Side-chain substitutions in a minibinder against a bacterial nucleotidyltransferase family protein

Target sequence: MINPMLKVPRDKLPEFCRAHHILELAVFGSATRADFRPDESDVDLLVTFDPEAKFGLLAYGRIARELSELFGRRVDLVEKKGLKPAVRESVLGTEEILYAK

Starting minibinder, 65 residues: SPAEAFLALLLNKDDAQALKDALDTYTKFRRYNGPNEDMDRQLEMLKKIYKKQRIVMKAAGKINQ

In silico complex, binder last:
């Protein structure tokens, strides 16, 4: 369950995700737990891009910054498909979907 | 100047901030997703561009030495 103190920009997310070729966006980490601190916690986002999309580092960084602007707080953007095995179980067991194509 | 025009095309804000954002983003990416050869190369290119920009800006009197 998403922590109710997290303000999710639901009216703007679909347009943003389509513009950046995002198929799925989810939240994980503290924003899915009761210990989320609305004024202090970063928001961990798990993204799935269209496999046909190609991005450079600058584009990836801009997407993370623009998401931070939409959420009103720092966003840490992590790609779902490339998760290392060591962290996959801890991330994929906690995620809550914010947008799906 | 041509150098300023080149920089404006690559970075539309503060060059230092753009490099910091790219570095912060890739640091998080590496933690969860591991190293990425293309992103490593792009980060090295950004560092070189930033260094050249500061040299040009110093020569033009736009920033401190």
């Amino acid at each position: 369950m998403i922590n109710p103190m997290l303000k999710v920009p639901r009216d703007k997310l679909p347009e943003f995700c389509r513009a950046h070729h995002i198929l799925e966006l989810a939240v994980f980490g503290s924003a899915t737990r009761a210990d989320f601190r609305p004024d202090e916690s970063d928001v961990d986002l798990l993204v799935t891009f269209d496999p046909e999309a190609k991005f450079g580092l600058l584009a990836y960084g801009r997407i993370a910054r623009e998401l931070s602007e939409l959420f009103g707080r720092r966003v840490d953007l992590v790609e779902k498909k490339g998760l290392k095995p060591a962290v996959r179980e801890s991330v994929l067991g906690t995620e809550e979907i914010l947008y799906a194509k | 100047s041509p150098a300023e025009a080149f920089l404006a095309l690559l970075l539309n804000k503060d060059d230092a901030q753009a490099l910091k954002d790219a570095l912060d983003t890739y640091t998080k990416f590496r933690r969860y997703n591991g190293p990425n050869e293309d992103m490593d190369r792009q980060l090295e290119m950004l560092k070189k561009i930033y260094k050249k920009q500061r040299i040009v800006m110093k020569a033009a009197g736009k920033i401190n030495q």

The site on this nucleotidyltransferase family protein combined nonpolar and charged surfaces. Gly56 led into a target helix bearing Leu57, Leu58, Tyr60, Gly61, Ala64 and Arg65. Nearby, a strand running from Asp76 to Glu79 continued into a loop containing Gly82 and Lys84, while Phe28, Val78 and Val87 offered further nonpolar surface.

All structures and statements about binding here came from predictions of the interface, and none was checked by experiment. Each design was built from the best one so far, called the reference, and compared with it. The first reference was the starting binder, which could not be placed on the target with confidence.

1. Y32Q and L43W, in binder helices 2 and 3, together lowered predicted affinity. One removed an aromatic ring and the other added a bulky one. Neither this design nor the reference had a reliable pose, so contacts could not explain the loss, nor could either substitution be singled out.

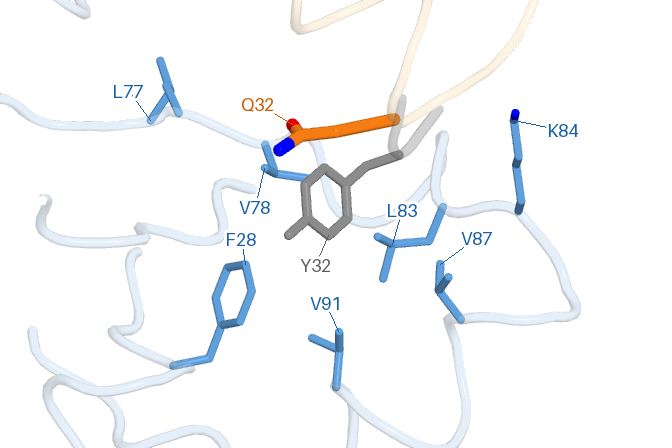
Y32Q, with the old side chain in gray, the new one in orange and target residues, including Phe28, Val78 and Val87, in blue. The close-ups each come from a single predicted structure, whose polar contacts are dashed; some don't hold up in repeat predictions, and the text doesn't count them.

2. Q42Y, in helix 3, had a negative predicted effect. A flexible amide gave way to a larger, stiffer phenol, but the binder's placement remained too uncertain to show why this was unfavorable.

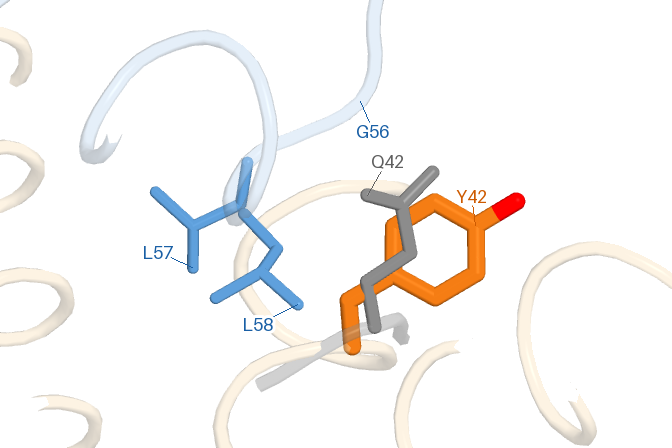
Q42Y with target Gly56, Leu57 and Leu58.

3. L10F and L46Q, in helices 1 and 3, left predicted binding about the same, and the starting binder remained the reference. With no dependable pose and both leucines changed at once, this was weak evidence that either was dispensable.

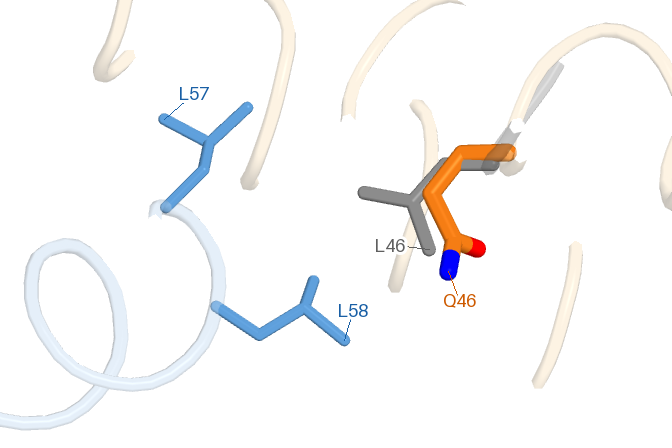
L46Q with target Leu57 and Leu58.

4. With Y32K, the binder was predicted to bind more weakly. Here the tyrosine was replaced on its own, suggesting that position 32 suited an aromatic ring better than a flexible, charged chain. Again, no contacts could be trusted.

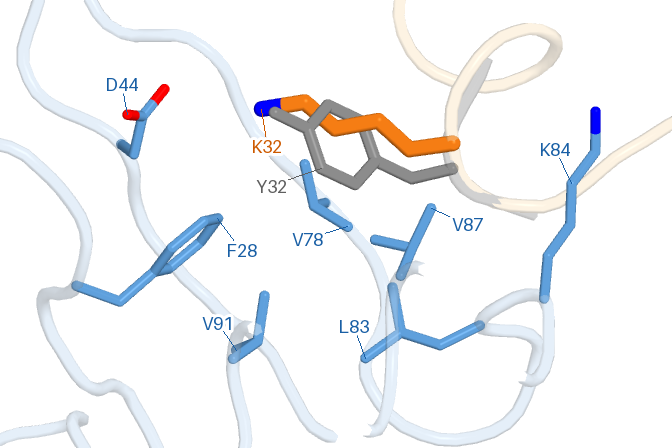
Y32K with target residues including Phe28, Asp44, Val78 and Val87.

5. D15F, in helix 2, raised predicted affinity and was carried forward. The binder now took a well-defined position on the target, yet Phe15 only grazed target Leu58. So little contact hardly explained the gain, although removing a negative charge near a nonpolar patch, or steadying the binder's own fold, may have contributed.

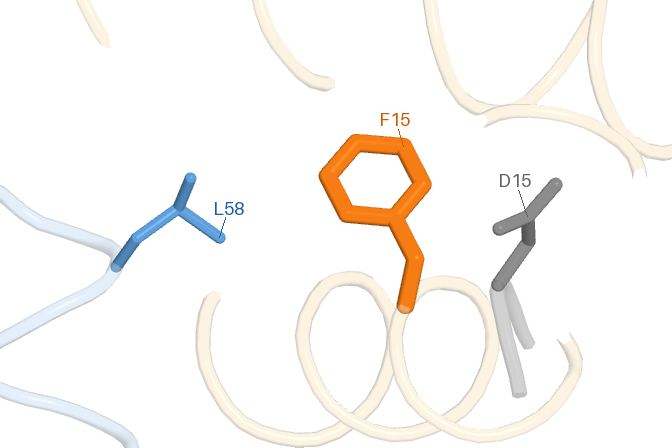
D15F with target Leu58, the old binder superimposed on the new pose.

6. The predicted effect of L46M was negative. Like the leucine, Met46 rested against target Leu57 and Leu58, but binder Met39 lost its contact with Leu57. Branched leucine may have seated helix 3 on this patch better than the more flexible methionine.

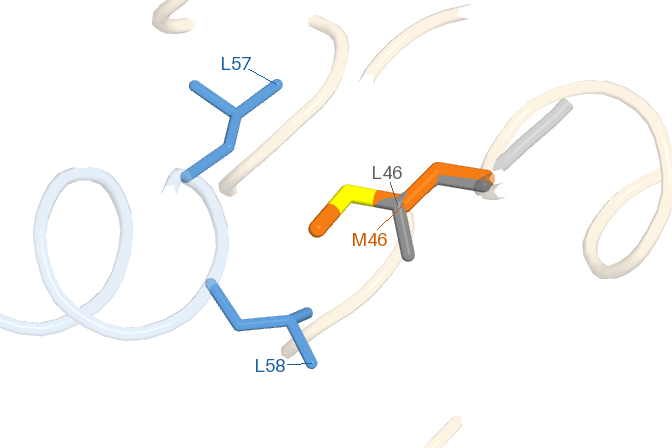
L46M beside target Leu57 and Leu58.

7. R31K, in helix 2, made no appreciable difference to predicted affinity and was not kept. Arg31 had only brushed target Asp76, Lys84 and Val87, and lysine still brushed the last two. Keeping the charge at such a lightly engaged position probably disturbed little.

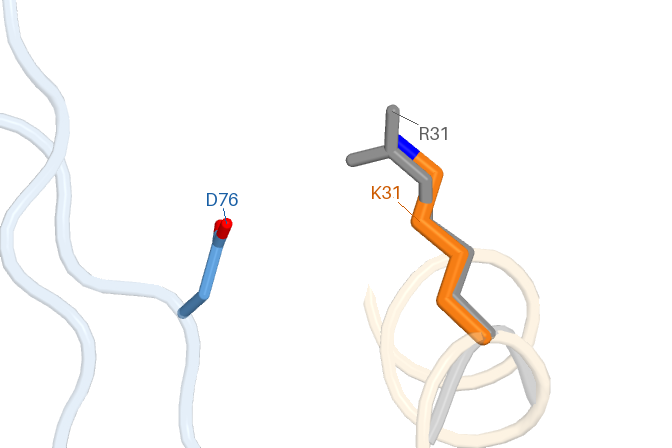
R31K with target Asp76.

8. Predicted affinity fell with D24K, in helix 2. Asp24 had no lasting target contact, whereas lysine brought a positive charge near target Arg74, making repulsion a plausible cause. Contacts also shifted elsewhere: binder Lys28 gained a salt bridge to target Asp44, among other additions, but binder Ala22 left target Leu58, and binder Arg30 and Gly34 lost backbone hydrogen bonds to target Lys84 and Gly82.

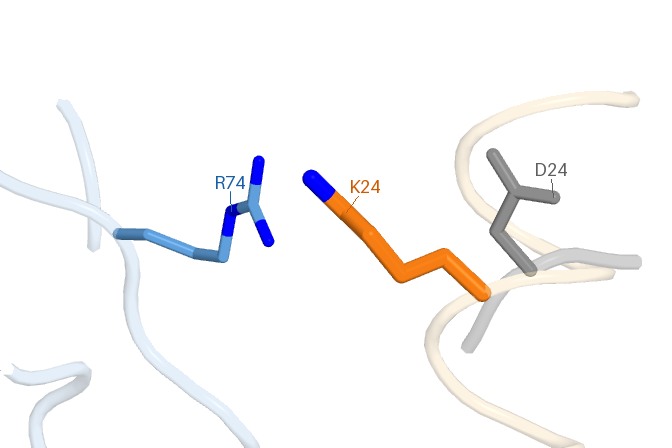
D24K with target Arg74.

9. Q42E was predicted to bind about as tightly as the reference, so Gln42 stayed. Both side chains lay against target Gly56 and Leu57 and hydrogen-bonded to the backbone of Leu57. Glutamate also bonded to the backbone of Leu58, a gain perhaps offset by the cost of stripping water from a charged group.

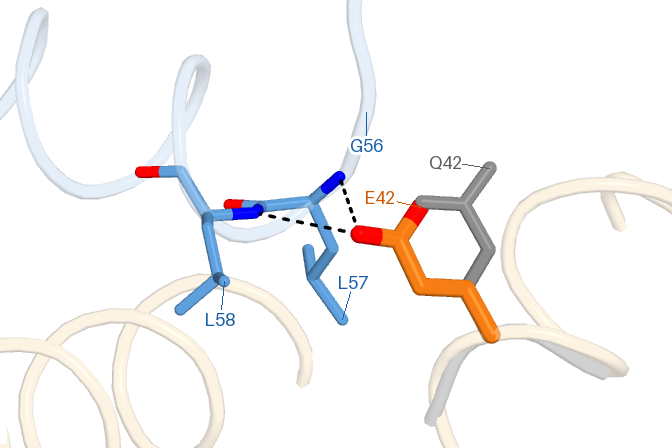
Q42E beside target Gly56, Leu57 and Leu58.

10. L19V and M39F, in helices 2 and 3, had a positive predicted effect, and both entered the reference. Position 19 made only glancing contact with target Leu58 before and after. Met39 had packed against target Leu57, while Phe39 covered Gly56 and Tyr60 as well. Elsewhere, binder Tyr32 reached target Val91, and binder Arg30 came near the like charge of target Lys84. Broader aromatic packing was a plausible source of the gain, but neither substitution was tested alone.

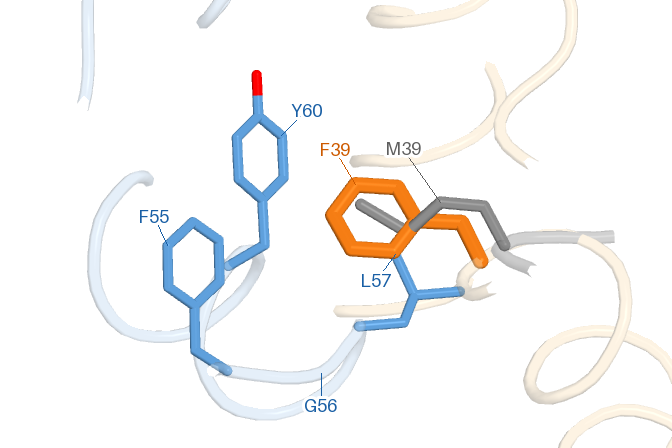
M39F with target Phe55, Gly56, Leu57 and Tyr60.

11. T25K, in helix 2, left predicted affinity essentially unchanged and was set aside. Threonine had rested on target Tyr60 and Gly61; lysine ran along Gly61 and Ala64 and hydrogen-bonded to the backbone of Val75. Binder Phe39 gained contact with target Phe55, but binder Arg31 lost a salt bridge to target Asp76, and binder Tyr32 parted from target Val91. The gains and losses may have cancelled.

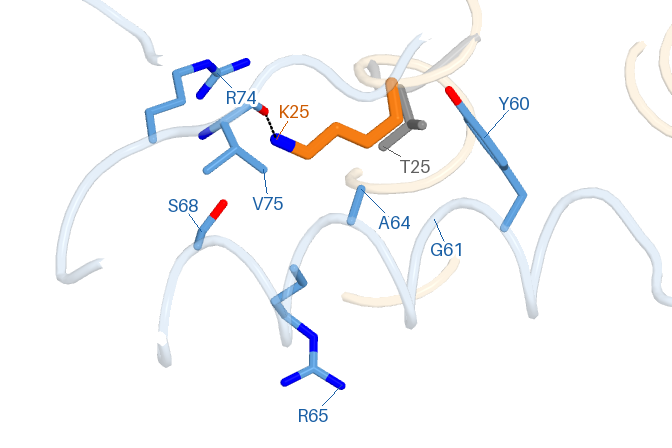
T25K with target residues including Tyr60, Gly61, Ala64 and Val75.

12. The predicted effect of Q17N, in helix 2, was neutral, and the reference stood. Neither amide made a persistent target contact. Binder Arg30 was no longer close to the positive charge of target Lys84, with no evident benefit.

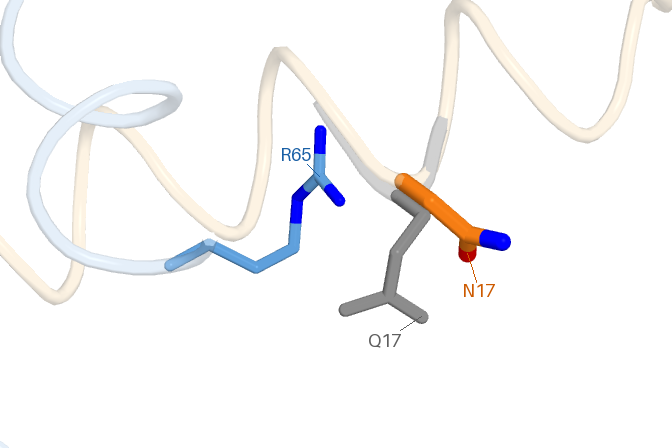
Q17N with target Arg65.

13. The T25A design was predicted to bind more tightly and became the reference. Alanine kept the contact with target Tyr60 and gave up the one with Gly61. It favors helices more than threonine does and has no hydroxyl to satisfy, either of which could have helped against this part of the target helix.

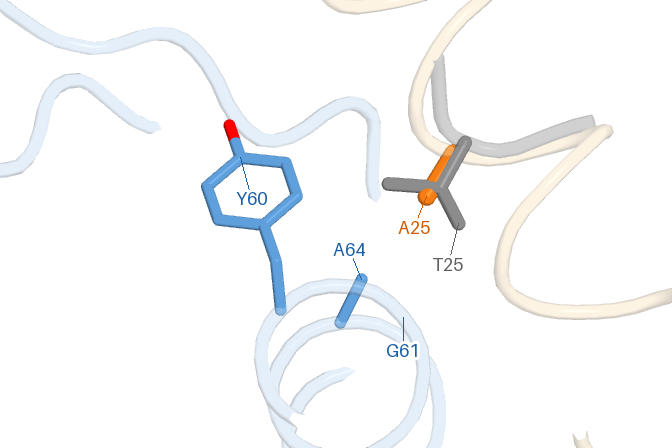
T25A beside target Tyr60, Gly61 and Ala64.

14. L46Y lowered predicted affinity. Leucine had engaged both target Leu57 and Leu58, but tyrosine kept only Leu58. Binder Arg30 and Gly34 lost their backbone hydrogen bonds to the target loop, and binder Arg31 traded its salt bridge with target Asp76 for a backbone bond to Lys84. The larger ring may have shifted the binder across the site.

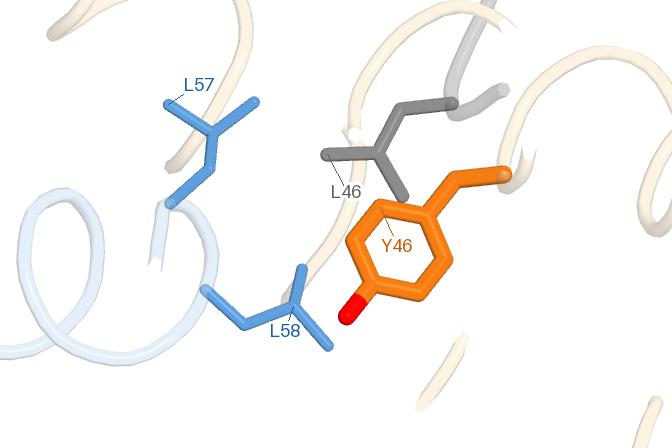
L46Y with target Leu57 and Leu58.

15. With N33Y, in the loop between helices 2 and 3, predicted affinity fell sharply. Asn33 had nestled against target Glu79 and Gly82 and hydrogen-bonded to the backbone of both. With tyrosine, the binder could no longer be placed reliably. The short amide probably provided an anchor whose geometry a bulky phenol could not reproduce.

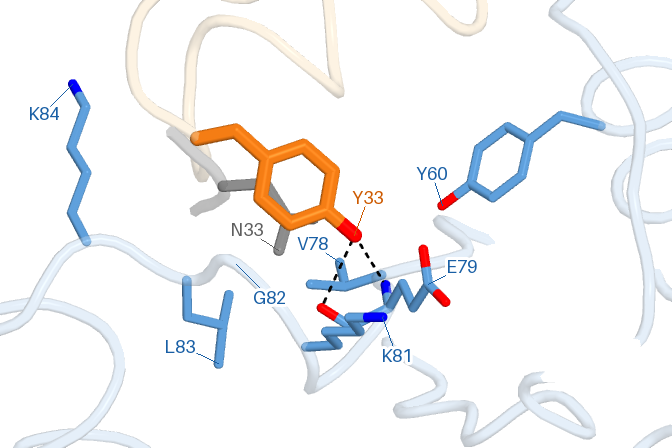
N33Y with target residues including Glu79, Gly82 and Lys84.

16. Predicted affinity rose with L43A, in helix 3, and the substitution was kept. Leucine had pressed against target Leu57, whereas alanine scarcely reached it, and binder Tyr32 lost contact with target Val91. These losses did not explain the gain; possibly the smaller side chain let its neighbors settle more comfortably.

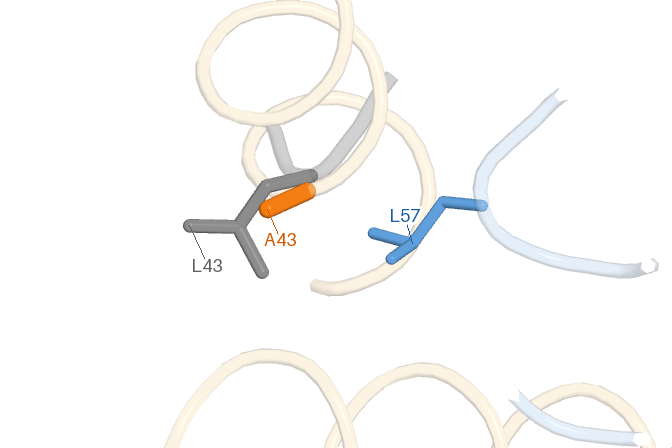
L43A beside target Leu57.

17. The A25N design was predicted to bind more weakly. Asparagine contacted target Gly61 instead of Tyr60. Binder Asp21 stopped packing against target Arg65, although binder Lys28 gained a salt bridge to target Asp42. Size alone was an unlikely cause, since lysine had matched threonine here. Asparagine may instead have paid for losing Tyr60 without gaining a hydrogen bond as lysine had.

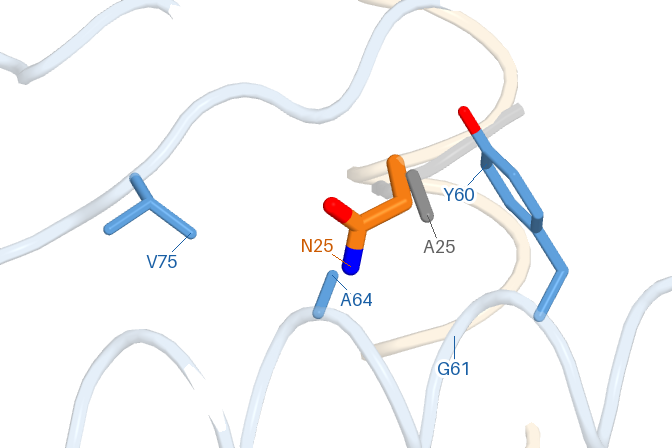
A25N with target Tyr60, Gly61, Ala64 and Val75.

18. R31H produced no clear change in predicted binding and was not adopted. Arg31 had made a backbone hydrogen bond to target Lys84, which histidine merely skimmed, while binder Tyr32 regained contact with target Val91. Together with R31K, this suggested a tolerant position.

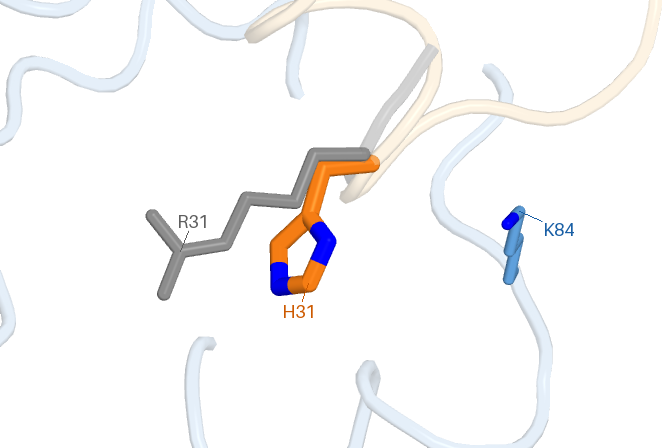
R31H beside target Lys84.

The best overall was design 16, which carried D15F, L19V, T25A, M39F and L43A. It had a confidently modelled interface and was predicted to bind far more tightly than the starting binder.

Final sequence: SPAEAFLALLLNKDFAQAVKDALDAYTKFRRYNGPNEDFDRQAEMLKKIYKKQRIVMKAAGKINQ

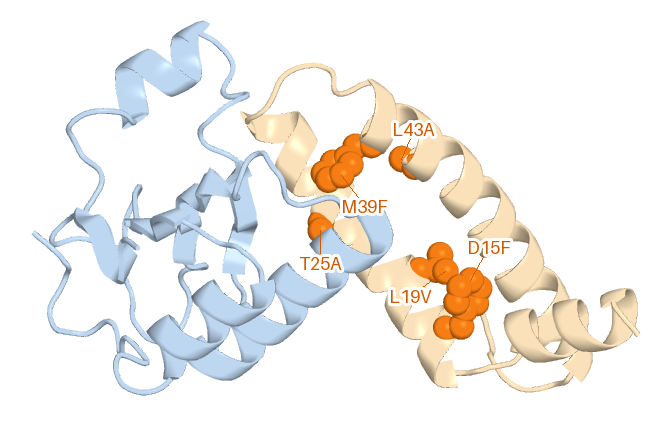
The whole final complex, with the target in pale blue, the binder in pale orange and the side chains that differ from the start as orange spheres.

Against the target surface from Gly56 to Tyr60, the predictions favored closely fitted, largely nonpolar side chains. Binder Ala22, Ala25, Tyr26, Phe29, Phe39 and Leu46 covered this patch, though positions 22, 26 and 29 were never varied and Phe39 was tested only alongside Val19. Leucine was preferred to methionine or tyrosine at 46, and alanine did best at 25. At the margins, alanine was favored at 43 and phenylalanine at 15. Position 42 accepted glutamine or glutamate, both able to hydrogen-bond to the target backbone.

At the target's strand and loop, the predictions favored a short amide at binder position 33 and an aromatic ring at 32, where tyrosine met target Phe28, Val78 and Val87. Backbone hydrogen bonds from this binder segment held target Gly82 and Lys84. Binder Asp21 and Lys28, also never varied, formed salt bridges with target Arg65 and Asp76, while positions 17 and 31 tolerated the changes tried. The predictions argued against lysine at 24 or 32, asparagine at 25, tyrosine at 42 or 46 and, most strongly, a bulky ring in place of Asn33.